User: A histidine on a loop just ahead of a helix marks this site on a DUF4936 family protein from Aquabacterium. How does this antibody Fv meet it?

Target: MRSLYVYYKVEPAQADALREAVYRWHQGLRNDMPGLVAALHQRADTAVPGPLTWMETYHFNGHPSAQAWAAFEQLLEAQAAGLPPGILGPRHVERFDRLHAARNHD

Starting Fv: VH: QVQLVQSGAEVKKPGASVKVSCKASGYTGKFYLIEWVRQAPRQGLEWMGEIAQVIGITRLNQKFKDRVTMTRDTSTSTVYMELSSLRSEDTAVYYCARSDILSPMEYWGQGTLVTVSS VL: DIVMTQTPLSLSVTPGQPASISCRSSQSLSDSDGYSFLYWYLHKPGQPPQLLIYEASNRASGVPDRFSGSGSGTDFTLKISRVEAEDVGVYYCMQTFDFKITFGGGTKVEIK

Structure prediction before any mutation:
């Protein structure tokens, strides 16, 4: 299973508006893409004052092909350009393939 | 249900270009790829490339990259494949197929015969 | 390129008898979770190709249960438990593990 992690710095004064925009954006993506799991996180223990660090996480309940993943990443980049201001510097993208998932007694 | 309807058969001379259309109907989801696959007489299936309909980004088989252009018209849900500098070996049936994010090439068009002859 | 090799090139089958088609890839098509990016299509005369099997072993919607897929890594098999006249055509394996989609050379199935 592949996961995509996208992280960047955020200007605190613009964070609330940006968070709402990302929320609406992720709702639209989920509506358009069966099995998409998208979430937005903030790094804990960020010094104040100072920029925030946010991380978007993406995976699918299913197995997108290499072509589907590549197209999805390009879509994310294109649509992220339309977000309201608040992102400082580049959006960093990292790709991880799951090696193992431990089963809990759930 | 999703349907893909292609433009009609074409006869072309060597050196010409052909542009085949593929119109999607039967709406399910907005993010998908249109693949182009051809079959020459007595040959197997050959992938030519794809276009992501929403964003217009293409990925092409290197064999064709200098001769193939793929475009789309989002207002009519139509994609186009144009093959230039046609040769007799380009005589084939050309198919479009829809890949959703989790299901590659599940829906296929009826095919378009392109005949290249002098 | 990932090369896909199918065997046999053709089969002639008595109606009601089983058929088995092999597909071998030049590199593994399976991810670390064991899922395989391997698909089977049937190209009947006068029709476009149709998806039969996705992810090596799952039947597509509307595909009869006489069709089954198996395999992982580099070796995959399509089985038809009882061949019917409507199963005539050319069977192709296809991979989406790599950016460049490739098909096997095809296996023609005929009724004798």
């Amino acid at each position: 299973m592949r996961s995509l992690y996208v992280y960047y710095k955020v200007e605190p004064a613009q964070a609330d508006a940006l968070r709402e925009a990302v929320y609406r954006w992720h709702q639209g993506l989920r509506n358009d893409m069966p099995g998409l799991v998208a979430a937005l996180h903030q790094r804990a223990d960020t010094a104040v004052p100072g920029p925030l660090t946010w991380m978007e996480t993406y995976h699918f309940n299913g197995h997108p092909s290499a072509q589907a993943w590549a197209a999805f990443e390009q879509l994310l980049e294109a649509q992220a350009a339309g977000l309201p201001p608040g992102i400082l510097g580049p959006r960093h993208v990292e790709r991880f393939d799951r090696l193992h998932a431990a089963r809990n007694h759930d | 249900q999703v349907q893909l309807v292609q433009s009609g058969a074409e006869v072309k001379k060597p050196g010409a270009s052909v542009k085949v259309s593929c119109k999607a109907s039967g709406y399910t989801g907005k993010f998908y790829l249109i693949e182009w696959v051809r079959q020459a007489p007595r040959q197997g299936l050959e992938w030519m490339g794809e276009i992501a309909q929403v964003i217009g980004i293409t990925r092409l088989n290197q064999k064709f990259k200098d001769r193939v252009t793929m475009t789309r018209d989002t207002s009519t849900s139509t994609v186009y494949m144009e093959l230039s500098s046609l040769r007799s070996e380009d005589t084939a049936v050309y198919y479009c197929a829809r890949s959703d994010i989790l299901s590659p090439m599940e829906y296929w068009g009826q095919g378009t015969l392109v005949t290249v002859s002098s | 390129d990932i090369v896909m090799t199918q065997t046999p090139l053709s089969l002639s089958v008595t109606p009601g008898q089983p058929a088995s088609i092999s597909c071998r890839s030049s590199q593994s098509l399976s991810d670390s979770d064991g899922y395989s990016f391997l698909y089977w299509y049937l190209h009947k005369p006068g029709q476009p190709p149709q998806l039969l099997i996705y992810e090596a072993s799952n039947r597509a919607s509307g595909v009869p249960d006489r069709f089954s897929g198996s395999g992982s890594g580099t070796d995959f098999t399509l089985k038809i438990s009882r061949v019917e006249a409507e199963d005539v055509g050319v069977y192709y394996c296809m991979q989406t593990f790599d950016f460049k989609i490739t098909f096997g050379g095809g296996t023609k199935v005929e009724i004798k």

Advisor: All structures and outcomes here are computed, and none has been tested experimentally. Numbering is sequential along each chain; HC and LC mark the antibody's heavy and light chains, and unprefixed residues are the target's.

That histidine, H63, lies against LC Y35, LC F37 and HC L102. The third LC loop hydrogen-bonds to A66 and Q67, where the helix begins. HC F31 rests on M33, A71 and L75, while LC D33 forms a salt bridge with R98. Each mutant is compared with the template, meaning the best design so far.

User: What do LC D31S and LC F97V do?

Advisor: Predicted affinity holds about steady, so the template stays. LC D31 only grazes M1 and H63, and serine makes no lasting contact. Either side chain at LC 97 merely brushes A66. Both positions appear peripheral.

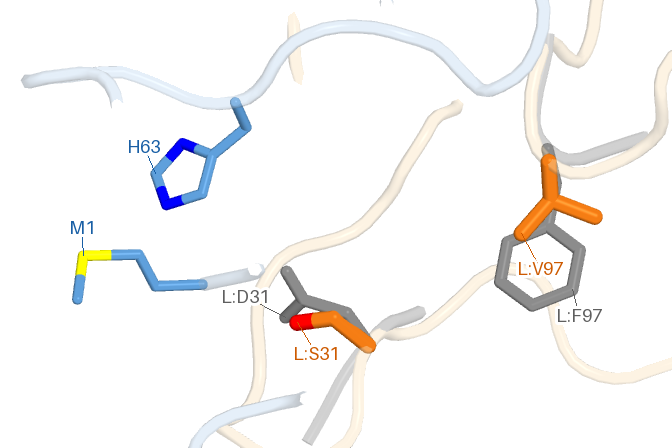
LC D31S and LC F97V near M1 and H63, with old side chains gray, new ones orange and target residues blue. Dashes in these pictures mark polar contacts in a single prediction; the text goes by what most predictions agree on, which may be fewer bonds.

User: And HC E50S with LC T96Q?

Advisor: This mutant comes out behind in the prediction. The short serine scarcely reaches Q67, which glutamate lay against. Glutamine still touches S65, but the backbone hydrogen bond to A66 goes, as does the one from LC D98 to Q67. Either mutation could be responsible.

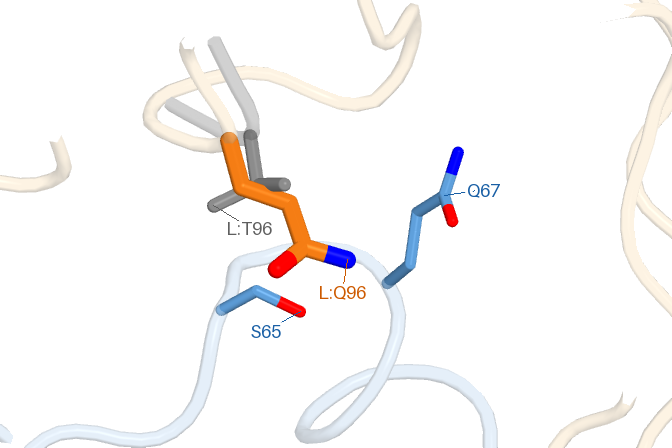
LC T96Q beside S65 and Q67.

User: What about HC F31N, HC I57P, LC D31Y and LC F99K?

Advisor: Predicted affinity falls sharply, and no reliable binding arrangement emerges. Polar side chains replace the rings against M33, A71 and L75 and against A66 and A70, plausibly sacrificing hydrophobic contact. Proline may also distort the loop beside Q74.

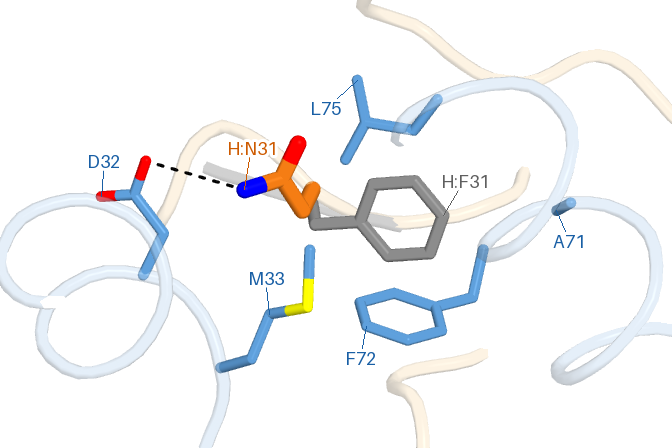
HC F31N among D32, M33, A71, F72 and L75.

User: How do HC F31Y, HC L102T, LC F99L and LC I101P fare?

Advisor: They are about level by the score and are not kept. Tyrosine preserves a ring against M33 and L75 and hydrogen-bonds to Q79. Threonine still lies along G62, H63 and P64, proline still meets Q67, and leucine holds A66 while losing A70. Much of the original packing survives, which may explain the tie.

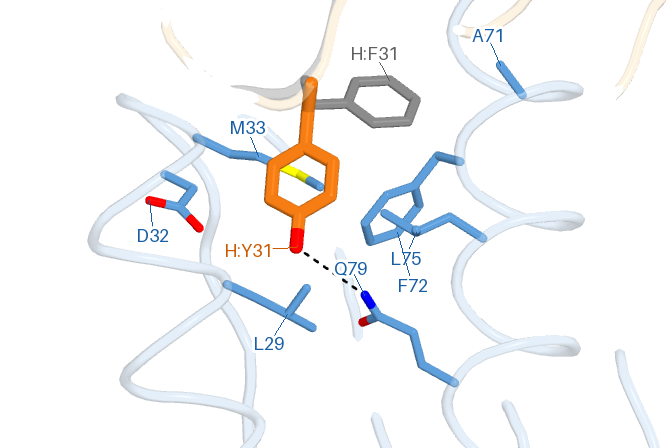
HC F31Y with target residues including M33, L75 and Q79.

User: What happens with HC F31R and LC F37Q?

Advisor: The pair is predicted to diminish binding greatly, leaving the antibody's placement uncertain. Arginine brings charge to the nonpolar patch around M33 and L75, and glutamine removes the ring against H63 and S65. Both are plausible costs.

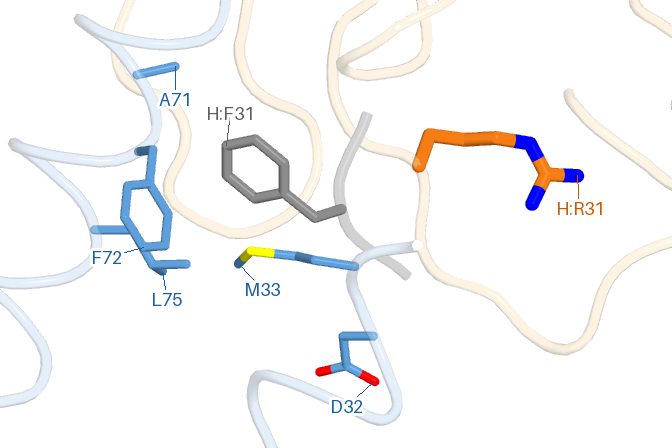
HC F31R laid onto the template's pose, near M33, A71, F72 and L75.

User: And HC F31M, HC L33Y, LC D33F and LC F97W?

Advisor: The mutant is far inferior by the score, with no dependable pose to inspect. Phenylalanine cannot replace the salt bridge to R98, tyrosine may crowd Q67, and methionine gives up the ring at HC 31. Their effects cannot be separated.

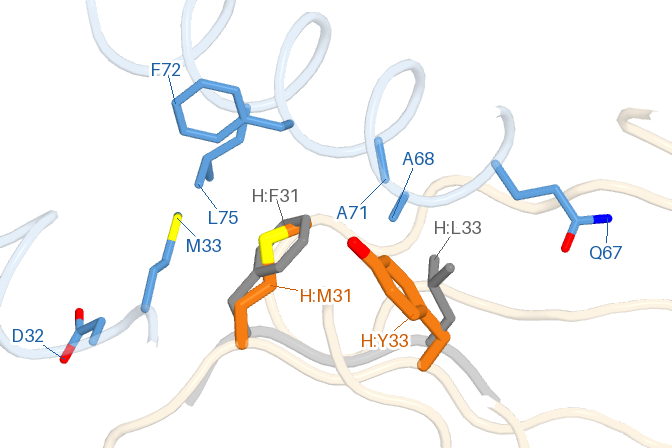
HC F31M and HC L33Y near M33, Q67, A71 and L75.

User: What of HC F31R, HC L33H, LC D33W and LC F37W?

Advisor: These land far behind in the prediction, and the complex cannot be placed with confidence. Charge again replaces the ring facing L75, and R98 again loses its acidic partner. The bulky tryptophans may also fit poorly around M1 and H63.

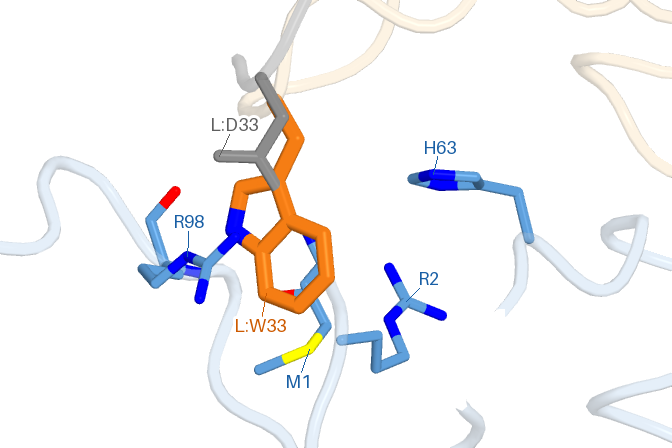
LC D33W laid onto the template's pose, beside M1, R2, H63 and R98.

User: What do HC G29Y and HC K30R do?

Advisor: Predicted affinity rises, and this becomes the template. Glycine hardly reached D32, whereas tyrosine spreads across D32, M33 and P34. HC R30 and HC F31 both gain backbone hydrogen bonds to D32. The ring probably helps seat the loop here, although the two mutations arrive together.

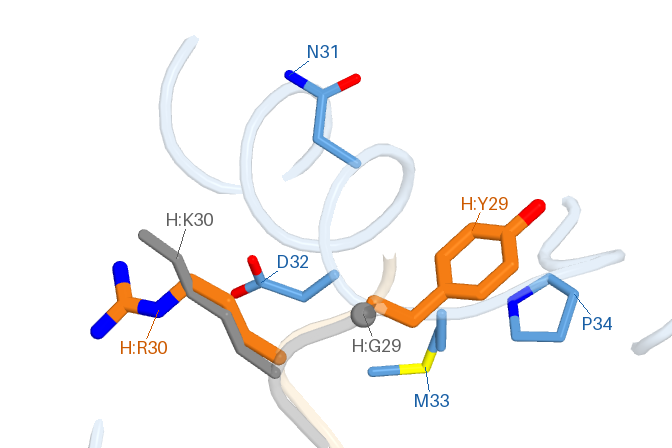
HC G29Y and HC K30R along N31, D32, M33 and P34.

User: And HC Y29G, HC L102F, LC F37Y and LC K100R?

Advisor: Predicted affinity falls steeply. Returning to glycine gives up the packing on D32, M33 and P34, and HC R30 loses its backbone bond. Phenylalanine reaches F60 and LC Y37 bonds to the P64 backbone, but these apparently cannot compensate. The reversion is a likely contributor.

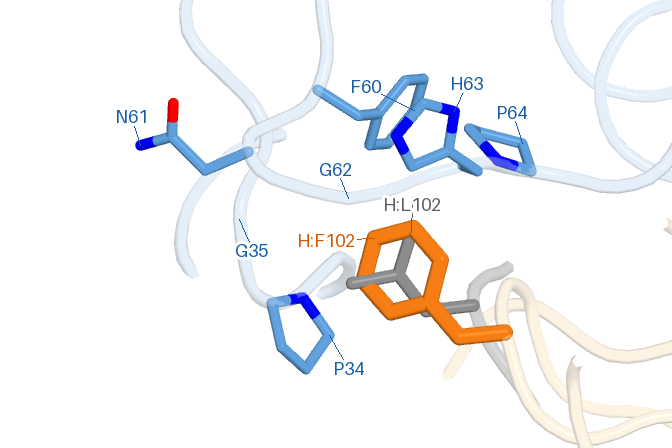
HC L102F near P34, F60, G62, H63 and P64.

User: How about HC L102Y with HC P104V?

Advisor: This mutant is inferior by the score. Tyrosine adds contact with F60 and H63 and a hydrogen bond to the P34 backbone, while valine only skims S65. Yet HC R30 loses its backbone bond to D32, and HC I101 leaves A68. A larger residue may gain locally while displacing its neighbours.

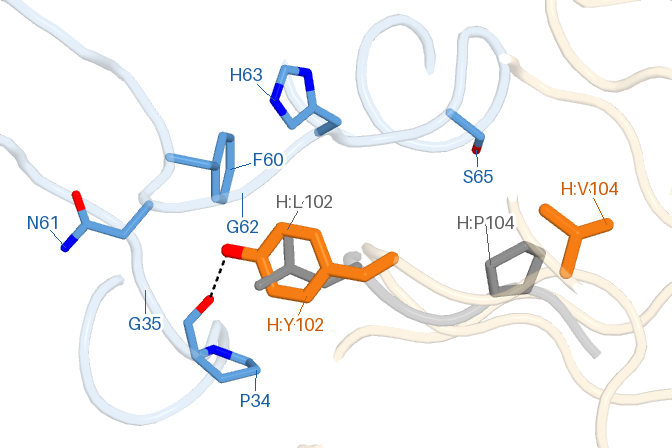
HC L102Y and HC P104V near P34, F60, H63 and S65.

User: What follows from LC Y35V, LC F37Y, LC T96D and LC F99L?

Advisor: The prediction is roughly a draw, leaving the template unchanged. Valine and tyrosine maintain contact with H63, and leucine with A66. Aspartate gains a hydrogen bond to S65, while backbone bonds to A66 and Q67 disappear. Gains and losses may cancel.

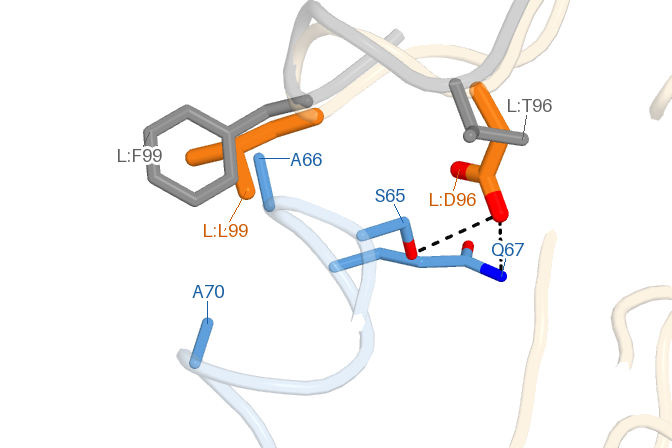
LC F99L and LC T96D beside S65, A66, Q67 and A70.

User: And LC F99V with LC K100N?

Advisor: Predicted binding is essentially unchanged, and neither is kept. Valine loses A70 but retains A66 and the backbone bond to Q67, so a ring seems unnecessary there. LC 100 remains at the fringe of Q67.

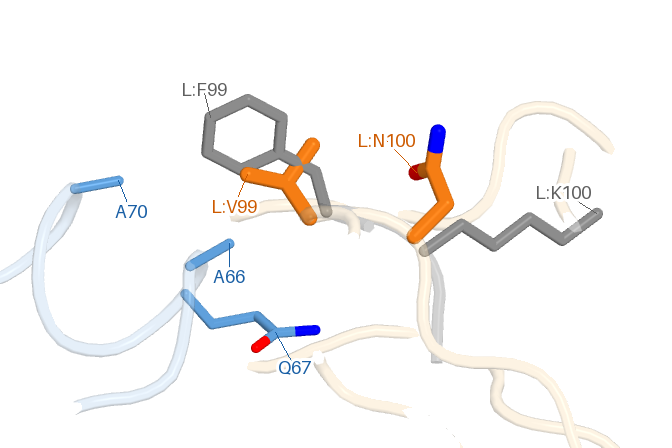
LC F99V and LC K100N near A66, Q67 and A70.

User: What about HC Y29V, HC R30K, HC R59Y and LC Y35N?

Advisor: Together they are predicted to diminish binding substantially. Valine reaches only P34, and both backbone bonds to D32 vanish. HC Y59 gains a hydrogen bond to A70 and LC N35 one to H63, but the loosened first HC loop seems to outweigh them.

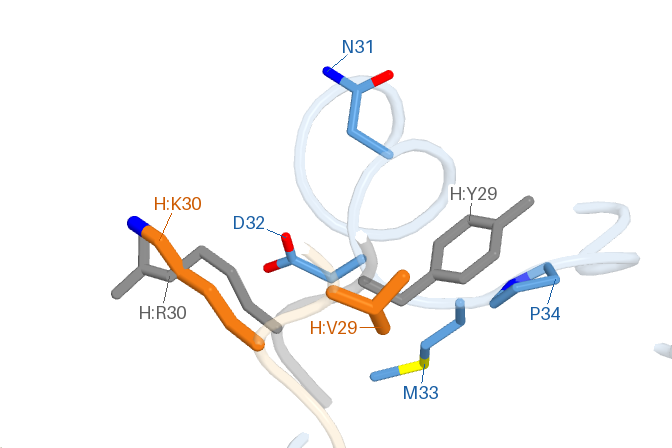
HC Y29V and HC R30K along N31, D32, M33 and P34.

User: How do HC F31V and HC I55Y fare?

Advisor: They come out far behind in the prediction. Valine keeps M33 and L75 but loses A71 and D32, and the third HC loop slips off P34. Tyrosine trades Q74 for A78 and a bond to Q79. Valine may underfill the patch, or tyrosine may shift the antibody.

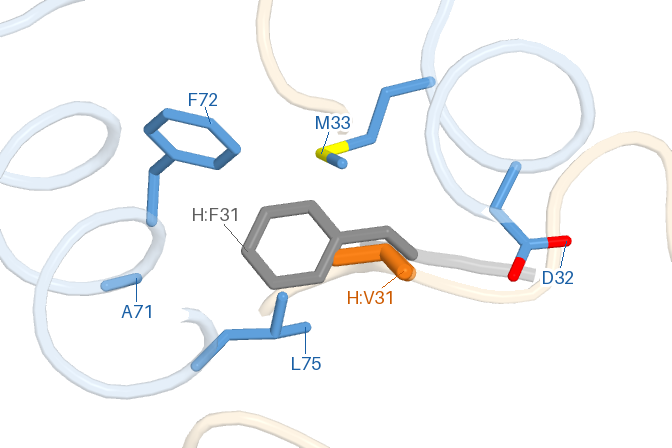
HC F31V among D32, M33, A71, F72 and L75.

User: And LC F37Y with LC F99L?

Advisor: This pair is superior by the score and joins the template. Tyrosine keeps H63 and S65, leucine keeps A66 and the Q67 bond while releasing A70, and HC L33 regains contact with Q67. These small shifts do not clearly explain the gain. Both mutations appeared in an earlier tie, where their companions may have masked a benefit.

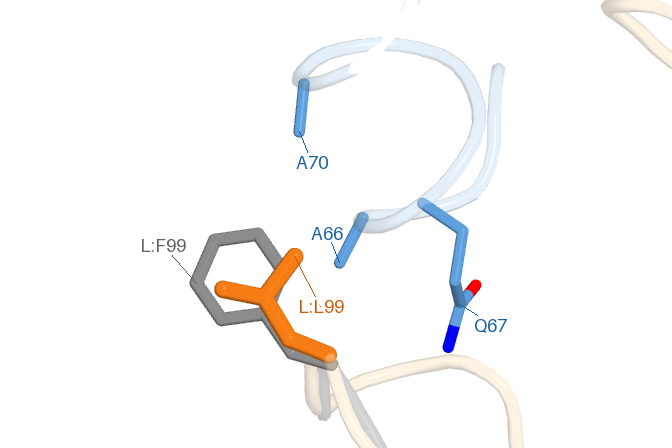
LC F99L beside A66, Q67 and A70.

User: What do HC A52L, LC S32T, LC Y35V and LC T96A do?

Advisor: They are predicted to boost binding, and all are carried forward. Leucine settles against A71, which alanine hardly reached. Threonine keeps serine's bond to the R98 backbone and adds contact with the target's D97 and L99. Valine still touches H63, which now hydrogen-bonds to LC E55, and alanine preserves the backbone bond to A66. Collectively, this seems to outweigh losses that include a salt bridge from HC R30 to D32.

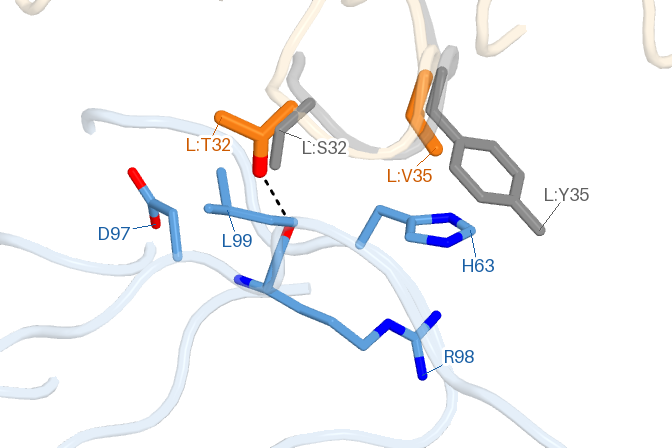
LC S32T and LC Y35V near target H63, D97, R98 and L99.

User: And HC Y29N with LC L99H?

Advisor: Predicted affinity falls. Asparagine bonds to the D32 backbone but leaves M33 and P34, and histidine keeps the Q67 bond but loses A66. Both surrender nonpolar contact, a likely reason for the decline.

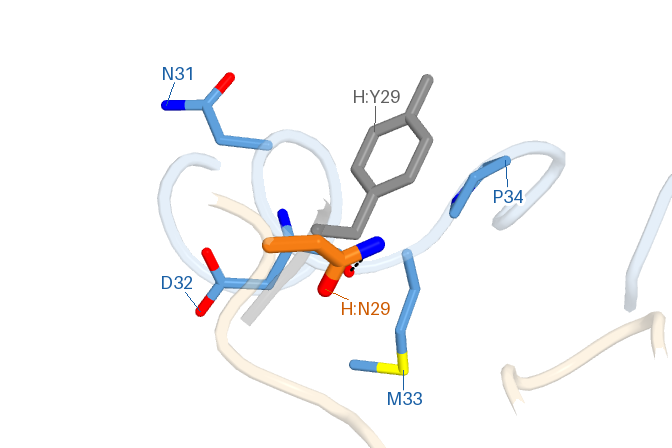
HC Y29N along N31, D32, M33 and P34.

User: Which design is best overall, and what does this target want?

Advisor: The design carrying HC G29Y, HC K30R, HC A52L, LC S32T, LC Y35V, LC F37Y, LC T96A and LC F99L comes out far ahead of the start in the prediction, with a confidently modelled interface.

Final Fv: VH: QVQLVQSGAEVKKPGASVKVSCKASGYTYRFYLIEWVRQAPRQGLEWMGEILQVIGITRLNQKFKDRVTMTRDTSTSTVYMELSSLRSEDTAVYYCARSDILSPMEYWGQGTLVTVSS VL: DIVMTQTPLSLSVTPGQPASISCRSSQSLSDTDGVSYLYWYLHKPGQPPQLLIYEASNRASGVPDRFSGSGSGTDFTLKISRVEAEDVGVYYCMQAFDLKITFGGGTKVEIK

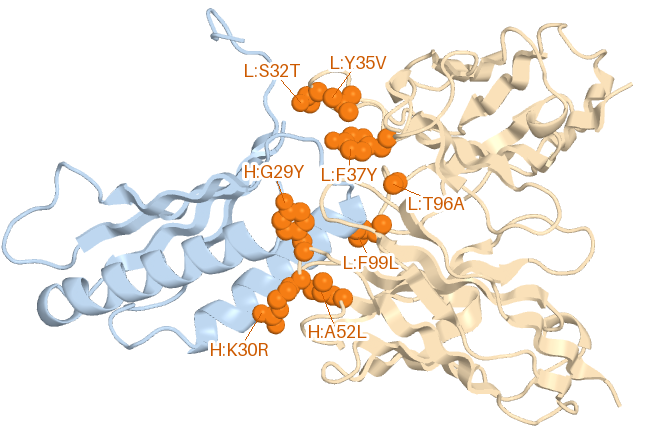
The final complex, with the target pale blue, the antibody pale orange and changed side chains as orange spheres.

The predictions favor aromatic rings in the first HC loop: tyrosine at HC 29 across D32, M33 and P34, and phenylalanine, or perhaps tyrosine, at HC 31 against M33 and L75. They favor aliphatic side chains at HC 52 against A71 and at HC 101 and HC 102 against P34, F60 and P64.

On the light chain, they favor threonine at LC 32 and aspartate at LC 33 beside R98, tyrosine at LC 37 against H63, and alanine at LC 96 with leucine at LC 99, preserving backbone bonds to A66 and Q67.

Because the mutations come in groups, single-position lessons remain inferences. The predictions argue against small or charged replacements for the two HC rings, aromatic bulk at HC 102 or LC 33, and trading broad nonpolar packing for an extra hydrogen bond.